Client: The target is an FkbM family methyltransferase from Eubacteriales: MCDDGEIVVPVATIDEIVEKENPKVTMIKMDIEGSELEALKGAKKTIQRNKPKLAICIYHKPEDMLEIPLYIKSLVPEYKLYVRHHSNSNVETVLYAVRP

The starting nanobody is: QVQLQESGGGLVQAGGSLRLSCAASGSISSFDRMGWYRQAPGKQRELVAVIEGGSTKYADSVKGRFTISRDNAKNTVYLQMDSLRPEDTAVYYCNANREGMITEEYWGQGTQVTVSS

Consultant: Every structure and outcome here is computed by prediction, with nothing measured in a lab.

Client: Numbering each chain sequentially, what do Ser27Ala and Ile28Glu do in the binder's CDR1?

Consultant: The pair is predicted to be beneficial, and this mutant becomes the parent sequence. Ala27 only grazes target Glu21, as serine does. Glu28 replaces an uninvolved isoleucine and sits near that same glutamate despite their like charges. Meanwhile, binder Gln1 and Val2 gain backbone hydrogen bonds to target Lys20 and Glu21, respectively, and Val2 rests against Glu21. That anchoring may explain the gain, though neither change can be credited alone.

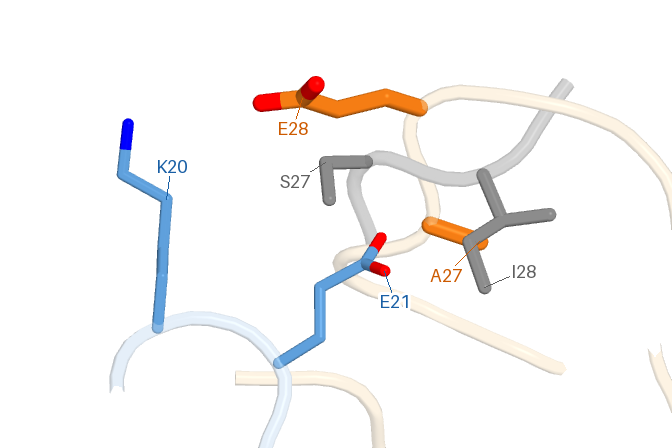
Ile28Glu and Ser27Ala beside target Lys20 and Glu21, with old side chains gray, new ones orange and target residues blue. In every panel, a dashed line is a polar contact in that particular model; the description keeps to bonds found in a majority of the models.

Client: What about Gly100Val with Tyr106Phe in CDR3?

Consultant: They are computed to be strongly unfavorable. In the parent sequence, Gly100 brushes target Lys29, while Tyr106 hydrogen-bonds to target Glu21 and lies against it and Pro23. Phenylalanine lacks the hydroxyl and valine restricts the backbone, but the mutant has no reliable placement, so the cause is uncertain.

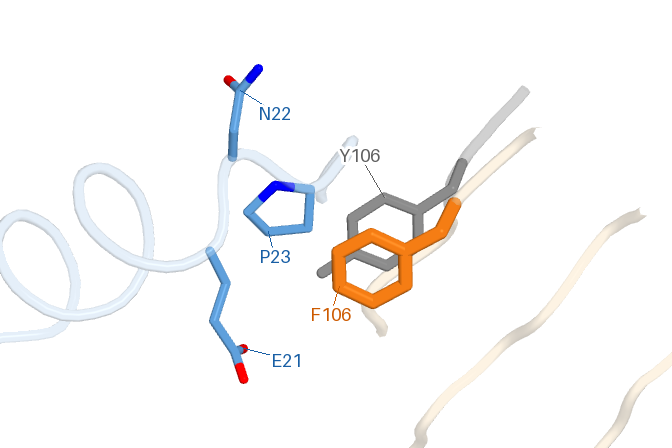
Tyr106Phe with target Glu21, Asn22 and Pro23.

Client: And Arg98Ser, also in CDR3?

Consultant: This is predicted to diminish binding sharply. Arg98 forms a salt bridge with target Glu21, which short, uncharged serine cannot replace, and the mutant no longer docks convincingly. As the change comes alone, it suggests that this arginine is an important anchor.

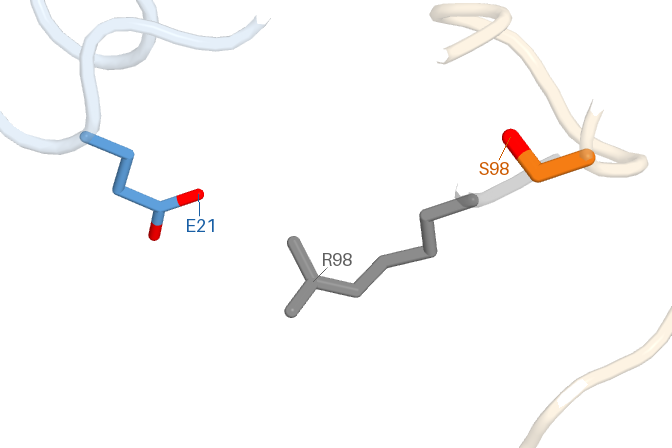
Arg98Ser with target Glu21.

Client: How do Ala27Thr and Glu28Arg fare in CDR1?

Consultant: Together they are predicted to be deleterious. Thr27 loses alanine's faint contact with target Glu21, while Arg28 turns a like-charge encounter with Glu21 into a salt bridge. That looks attractive, so the contacts do not readily explain the decline.

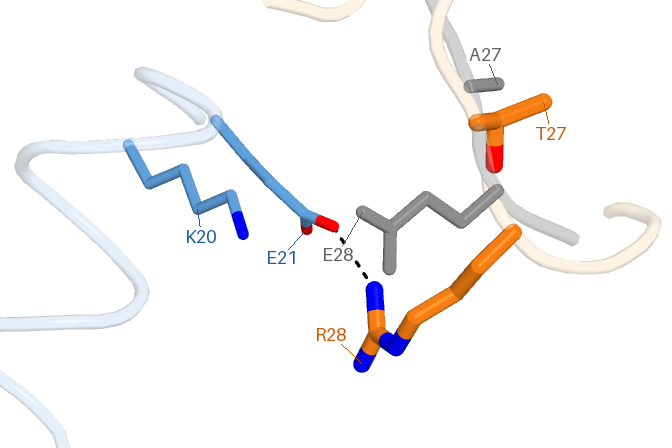
Glu28Arg and Ala27Thr with target Lys20 and Glu21.

Client: What happens with Thr103Ile and Tyr106Phe in CDR3?

Consultant: The mutant is computed to be unfavorable. Ile103 keeps the backbone hydrogen bonds to target Thr26 and Met27 and adds contact with target Lys29. Phe106 still lies against target Glu21 and Pro23 but loses the hydrogen bond to Glu21. That loss may contribute, though the isoleucine could also be responsible.

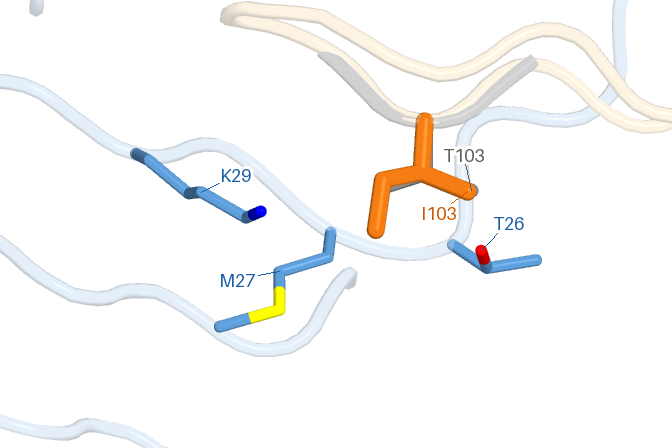
Thr103Ile with target Thr26, Met27 and Lys29.

Client: Suppose Ala27Gly in CDR1 comes with Gly100Phe in CDR3?

Consultant: That is predicted to be severely deleterious. The parent residues only skim target Glu21 and Lys29, respectively, and the mutant has no dependable bound arrangement. A looser CDR1 or the loss of glycine's flexibility in CDR3 are possible causes.

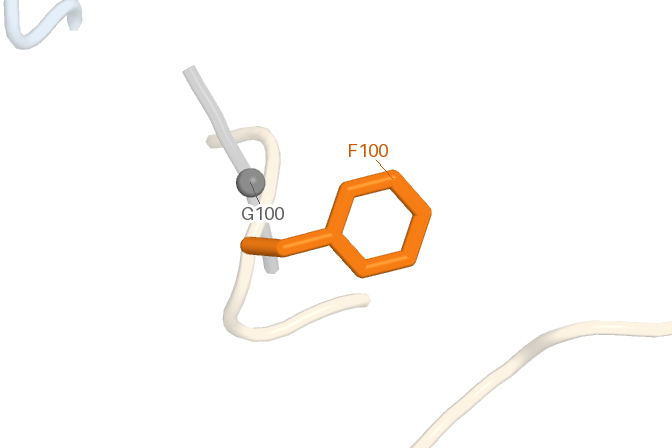
Gly100Phe, with the mutant overlaid on the parent's pose and no target residue close enough to draw.

Client: What about Ala27Arg in CDR1 and Glu104Lys in CDR3?

Consultant: They are predicted to diminish binding greatly. Lys104 stays against target Pro23 and replaces a like-charge approach to target Glu21 with a salt bridge. However, position 27 loses its light touch on Glu21, binder Gln1 and Val2 lose their backbone bonds, and Gln1 leaves target Asn22. The loosened N-terminus may outweigh the new charge pair.

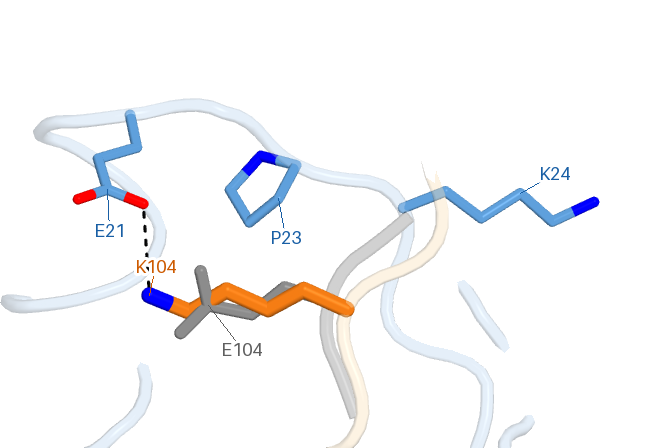
Glu104Lys with target Glu21, Pro23 and Lys24.

Client: What does Glu52Arg do in CDR2?

Consultant: It is predicted to be neutral, so the parent sequence stays. Neither side chain has a lasting contact with the target, which probably explains why reversing the charge matters so little. Binder Glu28 picks up contact with target Lys20, without evident benefit.

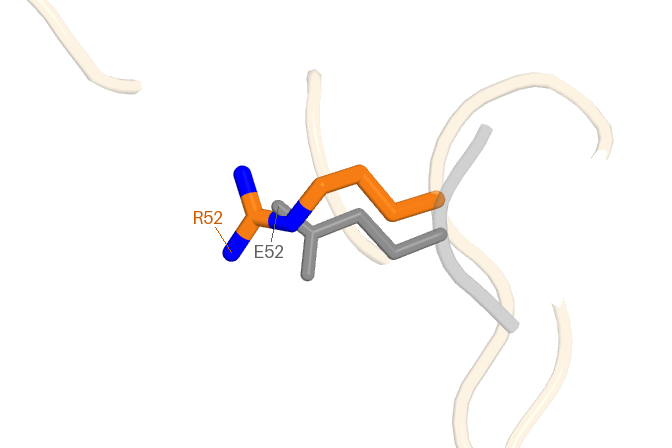
Glu52Arg, with no target residue near enough to show.

Client: And Thr103Tyr with Glu105Ser in CDR3?

Consultant: This pair is computed to be highly unfavorable. In the parent sequence, Thr103 pairs its backbone with target Thr26 and Met27, while Glu105 pairs with target Lys24 and rests against Lys24 and Thr26. The mutant cannot be placed with confidence. A bulky ring and a shortened side chain might disturb this strand-like pairing.

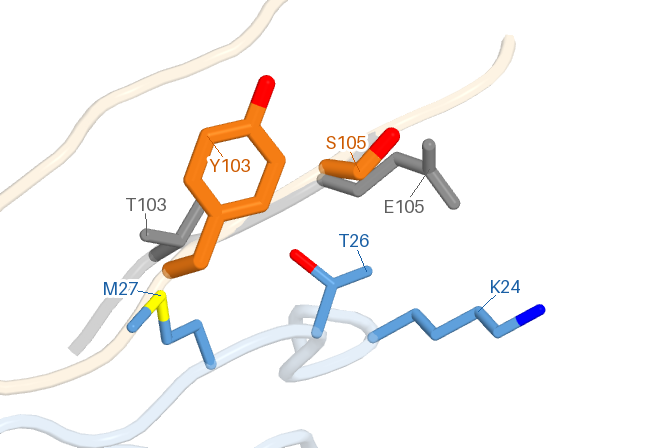
Thr103Tyr and Glu105Ser overlaid on the parent's pose, with target Lys24, Thr26 and Met27.

Client: How does Gly26Pro in CDR1 turn out?

Consultant: It is predicted to diminish binding. Glycine's marginal contact with target Glu21 disappears, binder Gln1 loses its backbone bond to target Lys20, and binder Val2 stops leaning on Glu21. Proline's rigid backbone may reshape the loop and disturb the neighboring N-terminus.

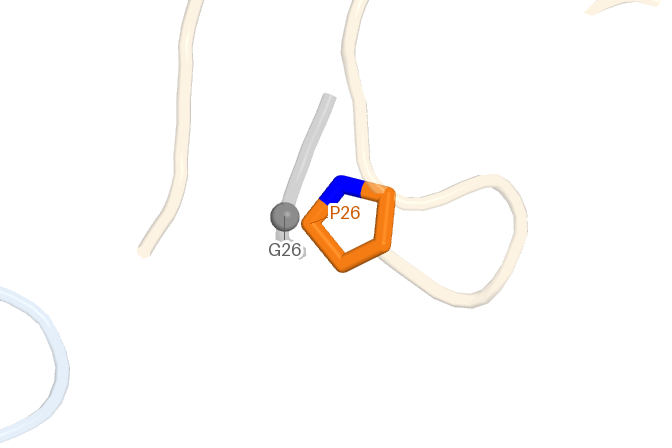
Gly26Pro, with no target residue within drawing range.

Client: What about Ser29Ala in CDR1 with Tyr106Trp in CDR3?

Consultant: This mutant is predicted to boost binding and becomes the parent sequence. Like tyrosine, Trp106 lies against target Glu21 and Pro23, but its hydrogen bond goes to the backbone of Glu21. Ala29 just reaches Glu21, and binder Gln1 gains hydrogen bonds to target Asn22 and the backbone of target Glu19. A broad ring with a hydrogen-bond donor plausibly suits this loop, although the alanine may contribute too.

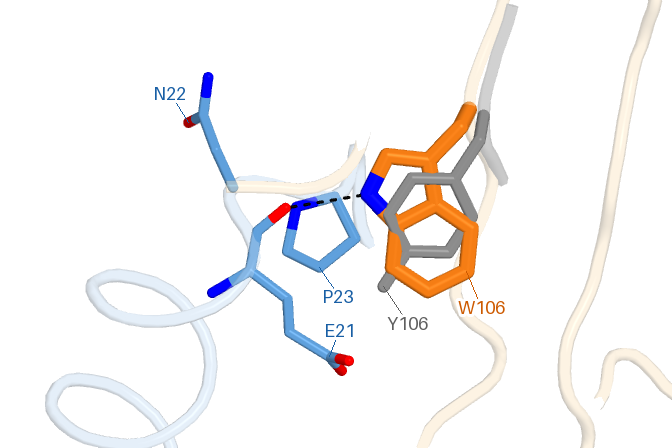
Tyr106Trp with target Glu21, Asn22 and Pro23.

Client: And Ala27Lys in CDR1 with Glu104Ile in CDR3?

Consultant: They are computed to be very unfavorable. Ile104 keeps contact with target Pro23 and removes the like charge near target Glu21, and binder Glu105 gains a salt bridge to target Lys24. Yet position 27 no longer brushes Glu21, and binder Gln1 loses its hydrogen bonds to target Glu19, Lys20 and Asn22. Again, the cost may lie at the N-terminus.

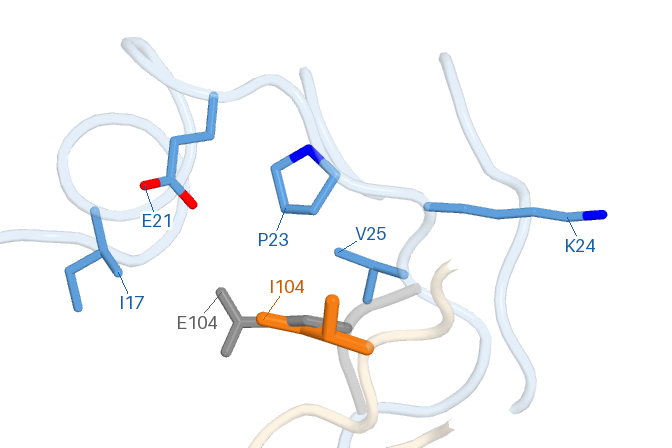
Glu104Ile with target Ile17, Glu21, Pro23, Lys24 and Val25.

Client: What comes of Gly26Arg in CDR1 plus Thr103Ile in CDR3?

Consultant: The combination is predicted to be strongly deleterious. Arg26 makes a salt bridge with target Glu21, which glycine scarcely reaches, and Ile103 preserves the backbone pairing with target Thr26 and Met27. But binder Glu28 loses a backbone hydrogen bond to Glu21, and binder Trp106 no longer rests against that residue. The arginine may disrupt the existing fit there.

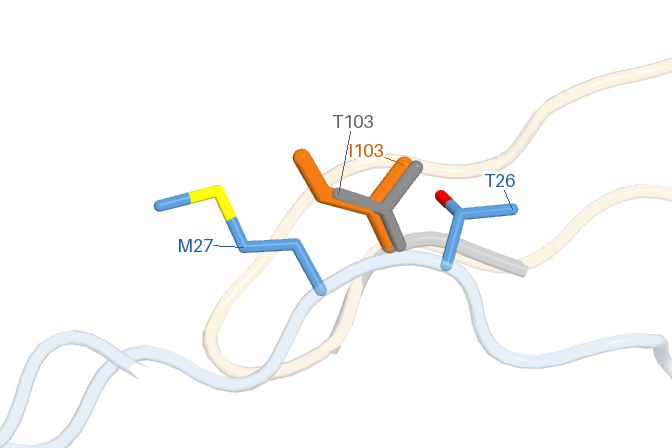
Thr103Ile with target Thr26 and Met27.

Client: How about Glu104Phe and Glu105Asp in CDR3?

Consultant: These are predicted to diminish binding substantially. Phe104 extends the contact with target Pro23 to the hydrophobic target residues Ile17 and Val25. Asp105 keeps the backbone bond to target Lys24 and trades packing against target Thr26 for a hydrogen bond. Elsewhere, binder Gln1 loses its bonds to target Glu19 and Asn22, and binder Val2 its packing against target Glu21, which may explain only part of the drop.

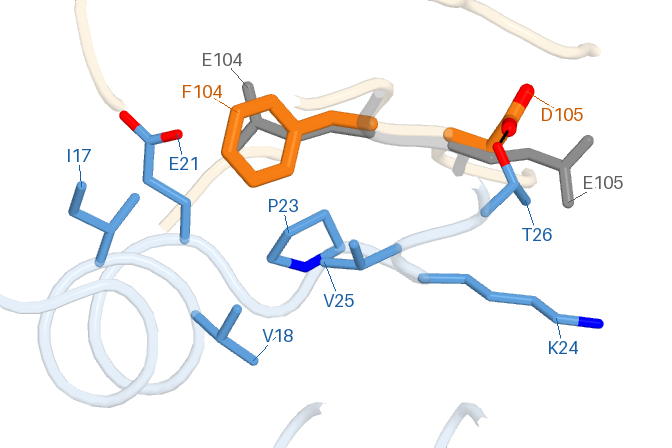
Glu104Phe and Glu105Asp with target Ile17, Val18, Glu21, Pro23, Lys24, Val25 and Thr26.

Client: And Gly26Arg in CDR1 with Glu105Met in CDR3?

Consultant: That is computed to be severely unfavorable. The parent's Gly26 grazes target Glu21, and its Glu105 engages target Lys24 and Thr26. The mutant yields no trustworthy complex, so contacts cannot say which change is responsible.

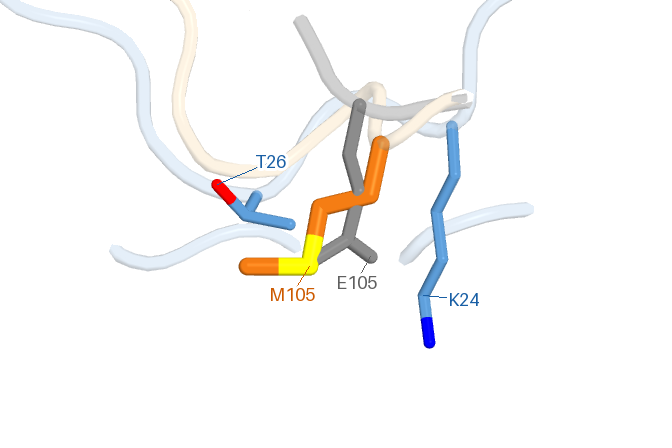
Glu105Met overlaid on the parent's pose, with target Lys24 and Thr26.

Client: What does Glu52Arg do in the current parent sequence?

Consultant: It is again predicted to be neutral and is not kept. With either charge, this CDR2 position stays out of the interface.

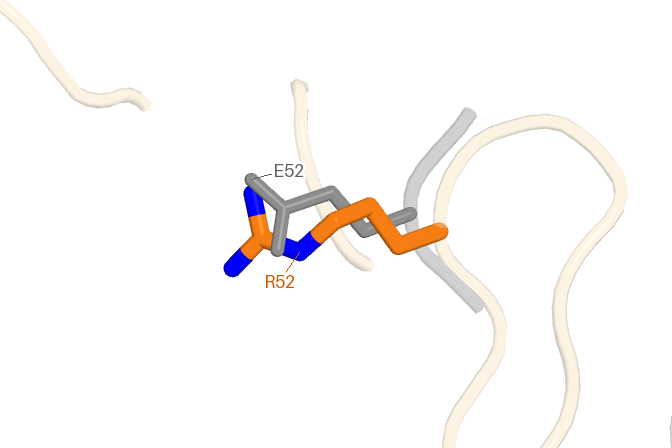
Glu52Arg, with no target residue close enough to appear.

Client: What about Asn97Glu in CDR3?

Consultant: It is predicted to be beneficial and joins the parent sequence. Neither residue makes a persistent target contact, and binder Gln1 even loses its hydrogen bonds to target Glu19 and Asn22. The contacts do not explain this gain, and those particular bonds appear dispensable.

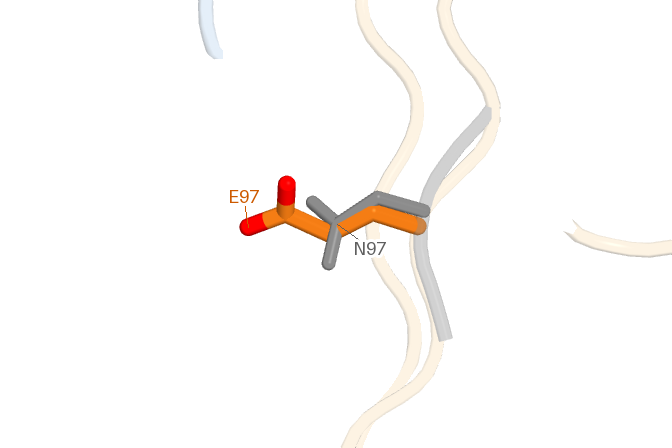
Asn97Glu, with no target residue near enough to draw.

Client: Which design comes out best overall?

Consultant: The one carrying Ser27Ala, Ile28Glu, Ser29Ala, Asn97Glu and Tyr106Trp. It is computed to be far more favorable than the start, with a confidently modelled interface. Its sequence is: QVQLQESGGGLVQAGGSLRLSCAASGAEASFDRMGWYRQAPGKQRELVAVIEGGSTKYADSVKGRFTISRDNAKNTVYLQMDSLRPEDTAVYYCNAEREGMITEEWWGQGTQVTVSS

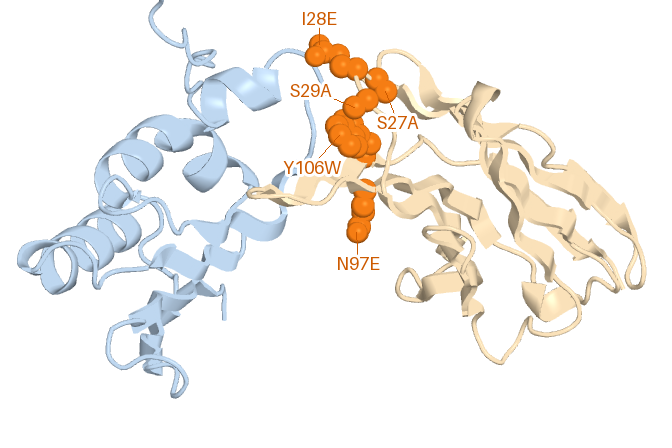
The whole final complex, with the target pale blue, the binder pale orange and side chains that differ from the start as orange spheres.

Client: So what does this target want from a binder?

Consultant: The predictions favor a CDR3 that pairs like a strand, with the backbones of binder Met101, Thr103 and Glu105 bonding to the target between Lys24 and Lys29. Hydrophobic side chains support this: binder Met101 meets target Ile14, and binder Ile102 meets target Ile14, Val25 and Ile28.

Around target Glu21, they favor an arginine at binder position 98 for the salt bridge and an aromatic hydrogen-bond donor at 106, tryptophan in the best design. That design also has small residues at 26, 27 and 29, glutamates at 28, 97 and 104, and an N-terminal backbone bonded to target Lys20 and Glu21.

They argue against serine at binder position 98 and proline at 26. Replacing binder Gly100, Thr103, Glu104 or Glu105 also fares poorly, though only paired changes support that. Extra salt bridges to target Glu21 from binder positions 26, 28 or 104 all occur in less favorable mutants, so judge each new contact alongside whatever the rest of the interface loses.